# Fitting an antibody to charged helices

How can one binder satisfy acids, arginines and exposed nonpolar side chains on neighbouring helices? That is the problem posed by this target, a bacterial LpdD-like chaperone-like domain-containing protein.

Target: MKEYHTIIAENSKYQIELKAFCCDTDYSVTICGGTHYHVGAVAFGYAKMETDNLPGHKATVSVICGFGHRDDEVARWAARYLATELKCNVSVTAGVHIGNASHDELNVLMENCREACRKLVLQISDEKSKLS

Starting antibody Fv: VH: QVQLVQSGAEVKKPGASVKVSCKASGYTFTSHIIHWVRQAPGQGLEWMGWILPKAGYTNYAQKFQGRVTMTRDTSISTAYMELSRLRSDDTAVYYCARLSYDPSNYLKTSLDYWGQGTLVTVSS VL: DIQMTQSPSSLSASVGDRVTITCRASQSIDDYLNWYQQKPGKAPKLLIYAASTLQSGVPSRFSGSGSGTDFTLTISSLQPEDFATYYCQQTNLGPWTFGQGTKVEIK

All structures and outcomes here are computed predictions, not laboratory measurements. Numbering is sequential along each chain. Binder residues are marked heavy or light; all others belong to the target. Each candidate is built on and compared with the reference, the best design so far.

## CDR-H3 and the light-chain loops

Problem 1. In CDR-H3, heavy Leu99 grazes Asn107 and heavy Ser104 grazes Glu73. Is predicted binding preserved, improved or reduced following heavy L99Y and S104T?

Solution. Reduced, so the reference stands. The tyrosine hydrogen-bonds to Glu111 and the threonine backbone to Arg70, but heavy Ile33 and Tyr101 lose some packing, which may outweigh those gains.

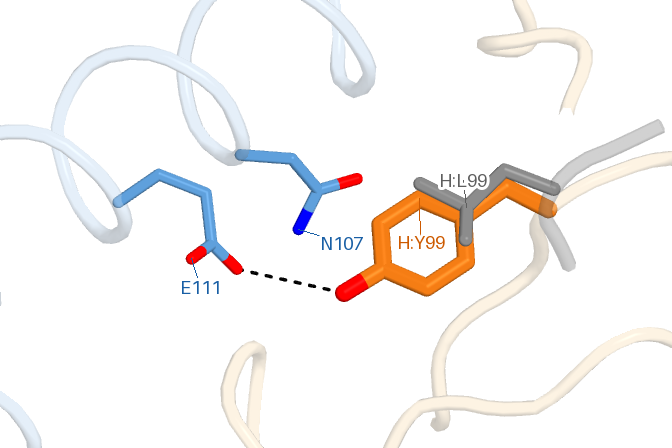
Heavy L99Y near Asn107 and Glu111, with the old side chain gray, the new one orange and target residues blue. Each close-up shows one of several predicted models, with close polar atoms joined by dashes; the text counts only contacts that most of the models share.

Problem 2. Heavy Tyr101 (CDR-H3) rests against His103, Asp104 and Asn107; light Asp30 (CDR-L1) skims Lys58 and Arg80. What do heavy Y101R and light D30Y do to binding?

Solution. They weaken predicted binding. The arginine pairs with Asp104 and the tyrosine meets Arg80, perhaps too little to repay lost packing on Asn107 and Trp77.

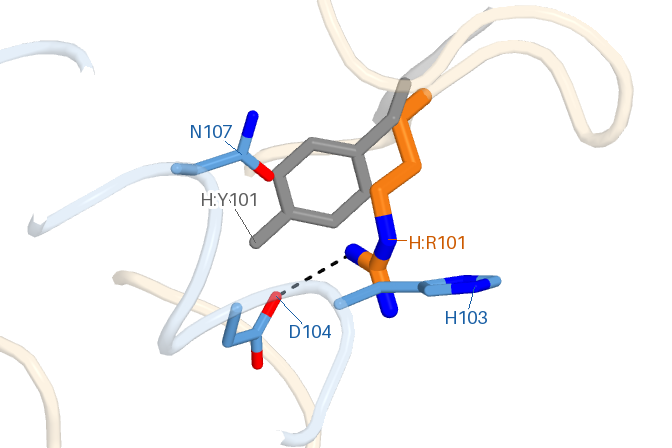
Heavy Y101R beside His103, Asp104 and Asn107.

Problem 3. Light Gln27 (CDR-L1) brushes Tyr81 and Glu85; light Leu93 (CDR-L3) lies against Trp77, Tyr81, Arg114 and Arg118. Does light Q27I with L93N retain, exceed or fall short of the reference's predicted binding?

Solution. It retains it, and the reference stays. The isoleucine contacts Glu85. The asparagine keeps leucine's neighbours and adds hydrogen bonds, suggesting that this site tolerates a similarly sized polar residue.

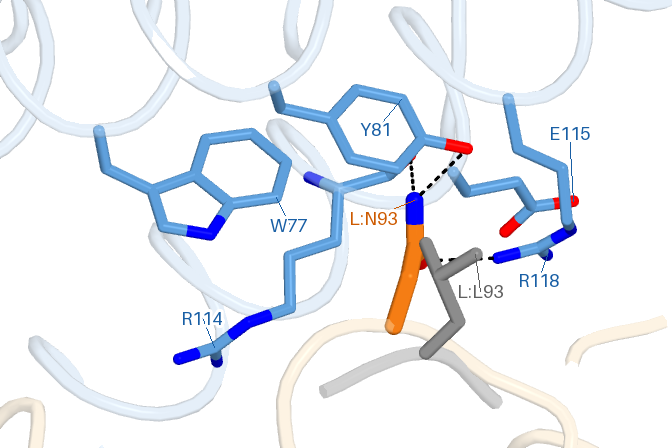
Light L93N among Trp77, Tyr81, Arg114 and Arg118.

Problem 4. In CDR-L3, light Asn92 hydrogen-bonds to Trp77 and Arg114, while light Gly94 grazes Arg118. Are light N92D and G94L predicted to strengthen or weaken binding?

Solution. Neither, and they are not kept. The aspartate trades a side-chain bond to Arg114 for a salt bridge with Arg80, plausibly an even exchange. The leucine scarcely reaches the target.

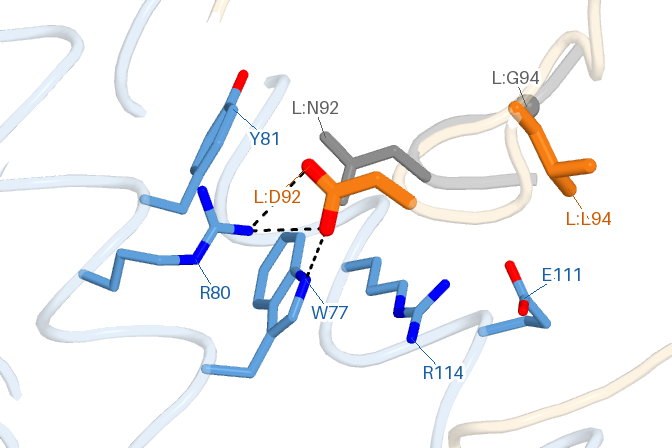
Light N92D and G94L with Trp77, Arg80, Glu111 and Arg114.

Problem 5. Light Tyr32 (CDR-L1) leans on Trp77, and the backbone of light Thr91 (CDR-L3) hydrogen-bonds to Arg114. Should light Y32D with T91P be avoided?

Solution. Yes, predicted binding drops sharply. No reliable pose emerges, so lost aromatic packing and a loop distorted by proline are only possible explanations.

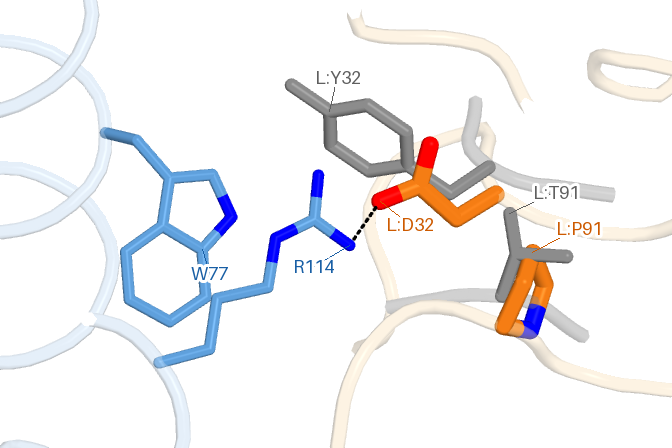
Light T91P and Y32D with Trp77 and Arg114.

## Around the Asp104 helix and CDR-L3

Problem 6. Heavy Ser31 (CDR-H1) only brushes Asp104, as light Gly94 does Arg118. Is predicted binding preserved, improved or reduced following heavy S31D and light G94S?

Solution. Improved, and this candidate becomes the reference. Both new residues remain peripheral, so their contacts do not explain the gain. Elsewhere, heavy Asn105 settles against Glu73 and light Asp30 against Arg80.

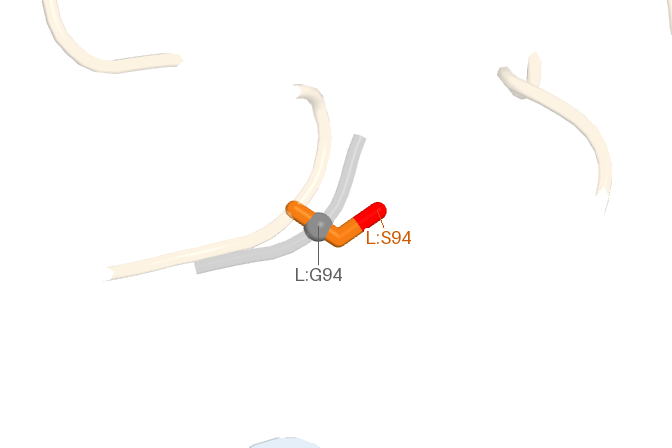
Light G94S, with no target residue near enough to draw.

Problem 7. Heavy Leu52 (CDR-H2) nestles among Tyr14, Asp104 and Val108; heavy Ser104 skims Glu73. What do heavy L52V and S104T do to binding?

Solution. They weaken predicted binding. Valine seems too short to fill leucine's place, and heavy Lys54 loses its salt bridge to Glu105. The threonine still only skims Glu73, but may share the blame.

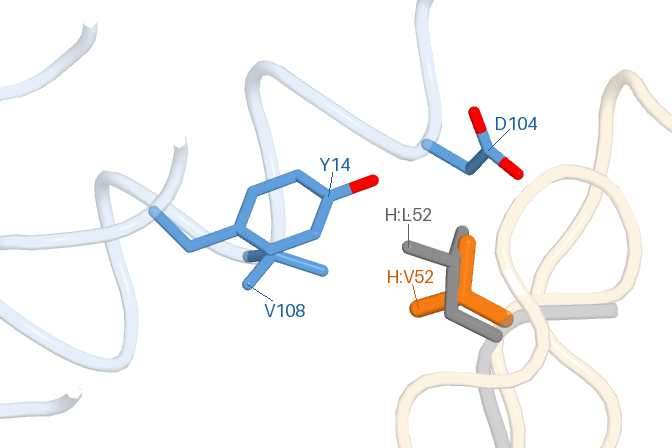
Heavy L52V with Tyr14, Asp104 and Val108.

Problem 8. Heavy Ile33 (CDR-H1) contacts Asp104, and light Trp96 (CDR-L3) grazes Glu111. Heavy Tyr106 (CDR-H3) touches Leu106 and hydrogen-bonds to His103 and Asn107. Determine whether heavy I33L and Y106N with light W96F retain, exceed or fall short of the reference's predicted binding.

Solution. They exceed it and are carried forward. The leucine reaches Val108, the asparagine hydrogen-bonds to Arg70, and both the phenylalanine and heavy Trp50 meet Glu111. Smaller side chains may let the helix seat better, though no replacement is isolated.

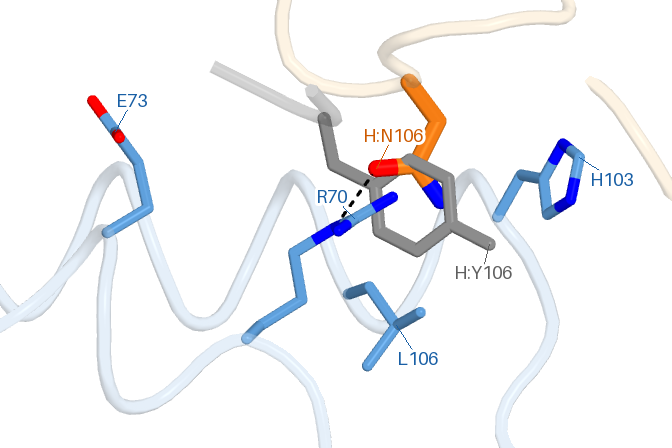
Heavy Y106N with Arg70, Glu73, His103 and Leu106.

Problem 9. Heavy Leu52 contacts Tyr14 and Asp104, heavy Tyr101 covers His103, Asp104 and Asn107, and the light Ser94 backbone bonds to Arg118. Are heavy L52A and Y101H with light S94D predicted to strengthen or weaken binding?

Solution. They are predicted to weaken it greatly. The complex cannot be modelled with confidence; stripping packing surface from the heavy chain is one possible cause.

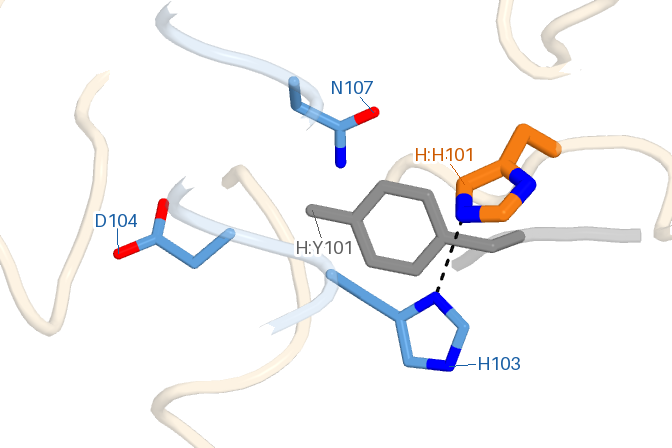
Heavy Y101H with His103, Asp104 and Asn107.

Problem 10. Heavy Leu52 meets Tyr14 and Asp104, heavy Thr109 (CDR-H3) brushes Asn107, and light Leu93 occupies its aromatic and arginine cluster. Should heavy L52F and T109L with light L93I be avoided?

Solution. Yes, predicted binding falls steeply, leaving no trustworthy pose. Added bulk or altered branching may fit poorly.

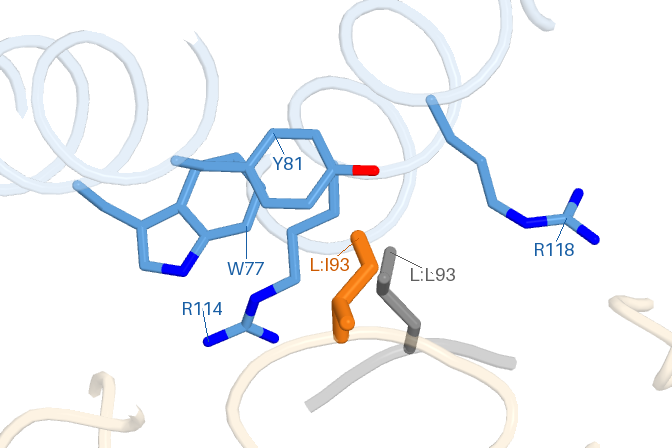
Light L93I with Trp77, Tyr81, Arg114 and Arg118.

## The charged patches and their neighbours

Problem 11. Heavy His32 (CDR-H1) grazes Asp104; light Asp30 skims Trp77 and Arg80. Is predicted binding preserved, improved or reduced following heavy H32K and light D30W?

Solution. Greatly reduced. The lysine finds no salt bridge, while the tryptophan spreads across Arg76, Trp77 and Arg80. Removing an acid beside arginines may hurt, but the contacts hardly explain so large a loss.

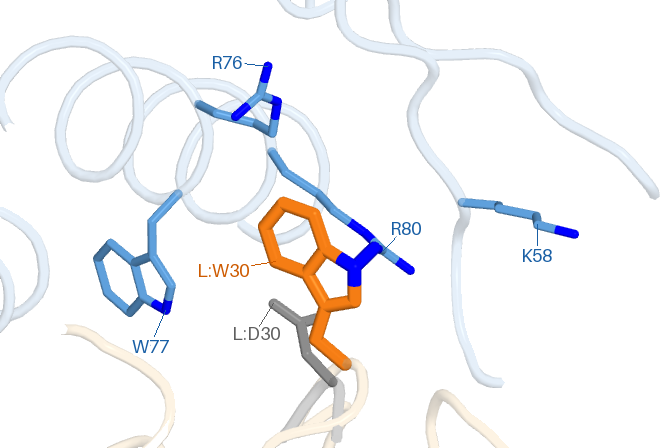
Light D30W with Lys58, Arg76, Trp77 and Arg80.

Problem 12. Heavy Leu33 presses on Asp104 and Val108, light Ser28 (CDR-L1) brushes Gly56, and light Leu93 sits in its cluster. What do heavy L33N and light S28R and L93F do to binding?

Solution. They weaken predicted binding. The arginine pairs with Glu85 and the phenylalanine keeps leucine's partners, but the asparagine offers only a backbone bond to Asp104. Lost heavy-chain packing is a plausible cause.

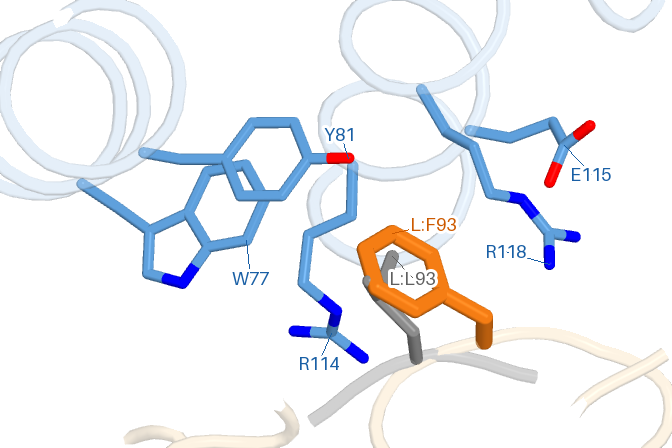
Light L93F with Trp77, Tyr81, Arg114 and Arg118.

Problem 13. Heavy Trp50 (CDR-H2) lies against Val108 and hydrogen-bonds to Glu111; heavy Leu99 grazes Asn107. Are heavy W50R and L99K predicted to strengthen or weaken binding?

Solution. They are predicted to strengthen it, giving a new reference. The arginine forms a salt bridge with Glu111; the lysine forms one with Asp104 and lies along Asn107. Matching both acids on this helix probably explains the joint gain.

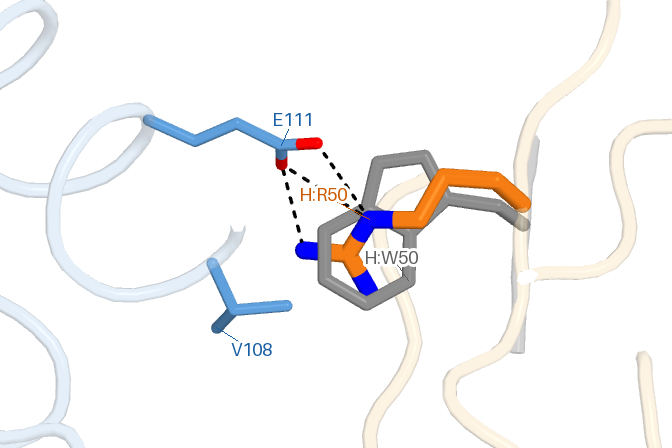
Heavy W50R with Val108 and Glu111.

Problem 14. Heavy Asp31 skims Asp104, and light Leu93 contacts Tyr81, Arg114 and Arg118. Should heavy D31N with light L93P be avoided?

Solution. Yes, predicted binding drops sharply. The asparagine stays peripheral, while the proline keeps only Arg118. Lost packing and a constrained CDR-L3 backbone are likely contributors.

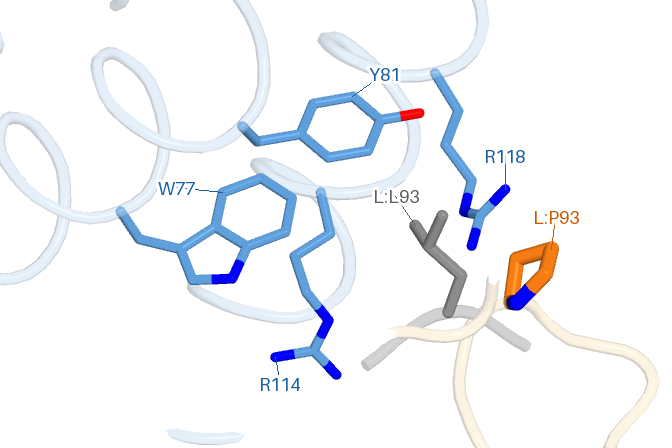
Light L93P with Trp77, Tyr81, Arg114 and Arg118.

Problem 15. Heavy Lys99 pairs with Asp104, heavy Leu107 (CDR-H3) tucks among Arg70, Glu73, Leu106 and Met110, and light Leu93 meets Tyr81, Arg114 and Arg118. Is predicted binding preserved, improved or reduced following heavy K99Y and L107E with light L93Y?

Solution. Greatly reduced, and the pose shifts. Heavy Tyr99 bonds to Glu111 in place of the salt bridge, and light Tyr93 leaves Tyr81. The glutamate loses leucine's packing and sits near Glu73, which probably repels it.

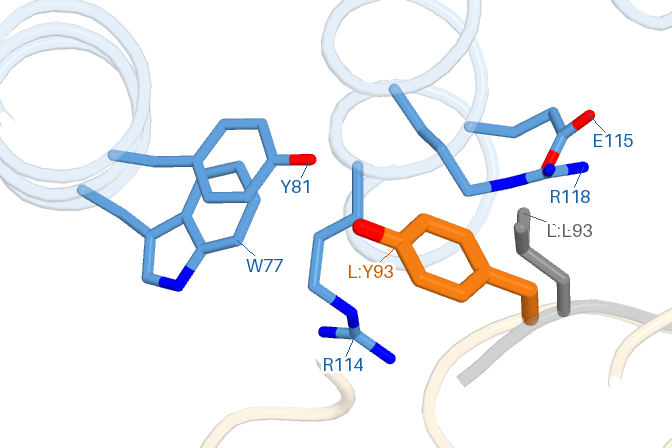
Light L93Y near Tyr81, Arg114, Glu115 and Arg118, with the reference overlaid on the candidate's pose.

Problem 16. Heavy Tyr101 now rests only on His103; light Asp30 pairs with Arg76 and Arg80 and touches Trp77. What do heavy Y101R and light D30E do to binding?

Solution. Nothing notable; predicted binding holds steady and the reference stays. The His103 contact and both salt bridges survive. Heavy Y101R may be tolerated here because the tyrosine has less packing to lose, or the earlier setback may have come from light D30Y.

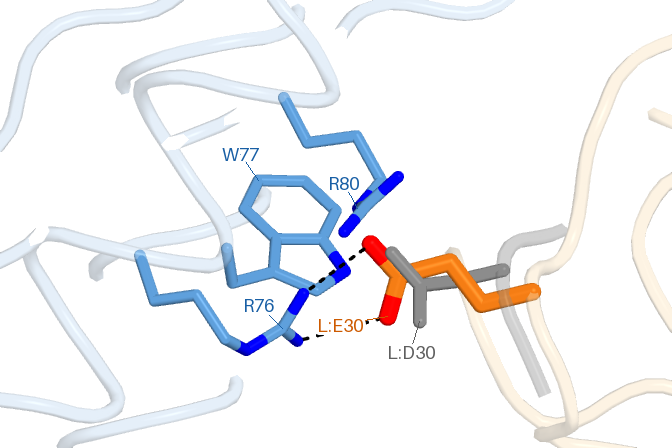
Light D30E with Arg76, Trp77 and Arg80.

Problem 17. Heavy Arg50 pairs with Glu111, and heavy Asn106 hydrogen-bonds to His103 and Asn107. Heavy Tyr57 (CDR-H2) covers Ala9, Tyr14 and Val108 and bonds to Asn112. Do heavy R50N, Y57F and N106T retain, exceed or fall short of the reference's predicted binding?

Solution. They fall short. The phenylalanine preserves the ring's packing, but every replaced position loses its polar bonds, which probably accounts for the decline.

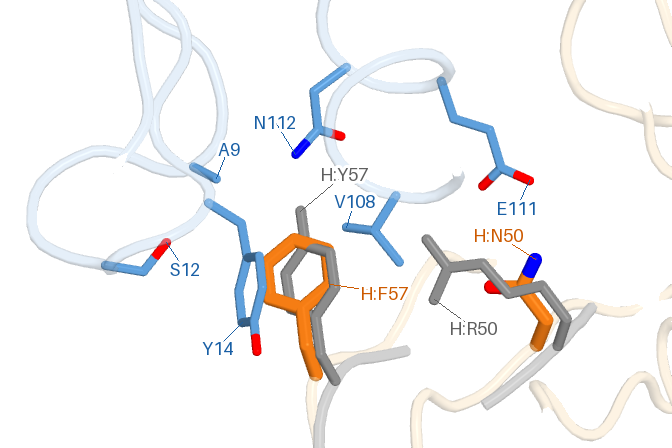
Heavy Y57F and R50N with Tyr14, Val108, Glu111 and Asn112.

## The whole interface

The best design is candidate 13, predicted to bind far better than the start. It carries heavy S31D, I33L, W50R, L99K and Y106N, with light G94S and W96F.

Its sequence: VH: QVQLVQSGAEVKKPGASVKVSCKASGYTFTDHLIHWVRQAPGQGLEWMGRILPKAGYTNYAQKFQGRVTMTRDTSISTAYMELSRLRSDDTAVYYCARKSYDPSNNLKTSLDYWGQGTLVTVSS VL: DIQMTQSPSSLSASVGDRVTITCRASQSIDDYLNWYQQKPGKAPKLLIYAASTLQSGVPSRFSGSGSGTDFTLTISSLQPEDFATYYCQQTNLSPFTFGQGTKVEIK

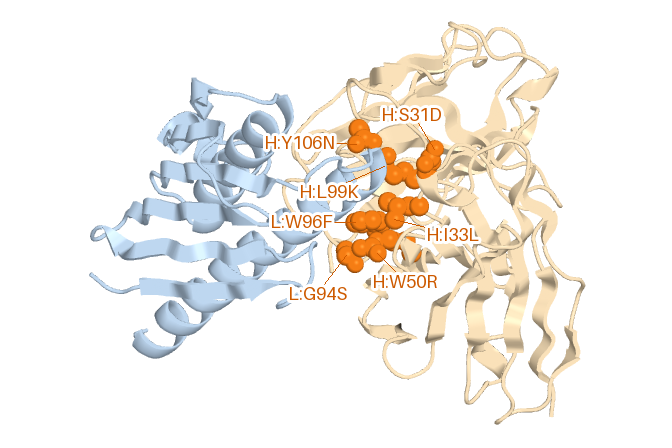
The complex, with the target pale blue, the binder pale orange and side chains that differ from the start as orange spheres.

Because replacements came in groups, preferences at single positions are inferences. The predictions favor matched charges: heavy Arg50, Lys54 and Lys99 facing Glu111, Glu105 and Asp104, and an acid at light 30 facing Arg76 and Arg80.

For packing, they favor leucines at heavy 33 and 52 and tyrosine at heavy 57 around Val108, leucine at heavy 107 against Met110, and light Tyr32 against Trp77. Asparagines at heavy 106 and light 92 supply hydrogen bonds, and light 93 appears to accept leucine or asparagine.

They disfavor candidates that put proline at light 91 or 93, resize heavy 52, place an acid at heavy 107, or bring aromatic rings to light 30 or 93.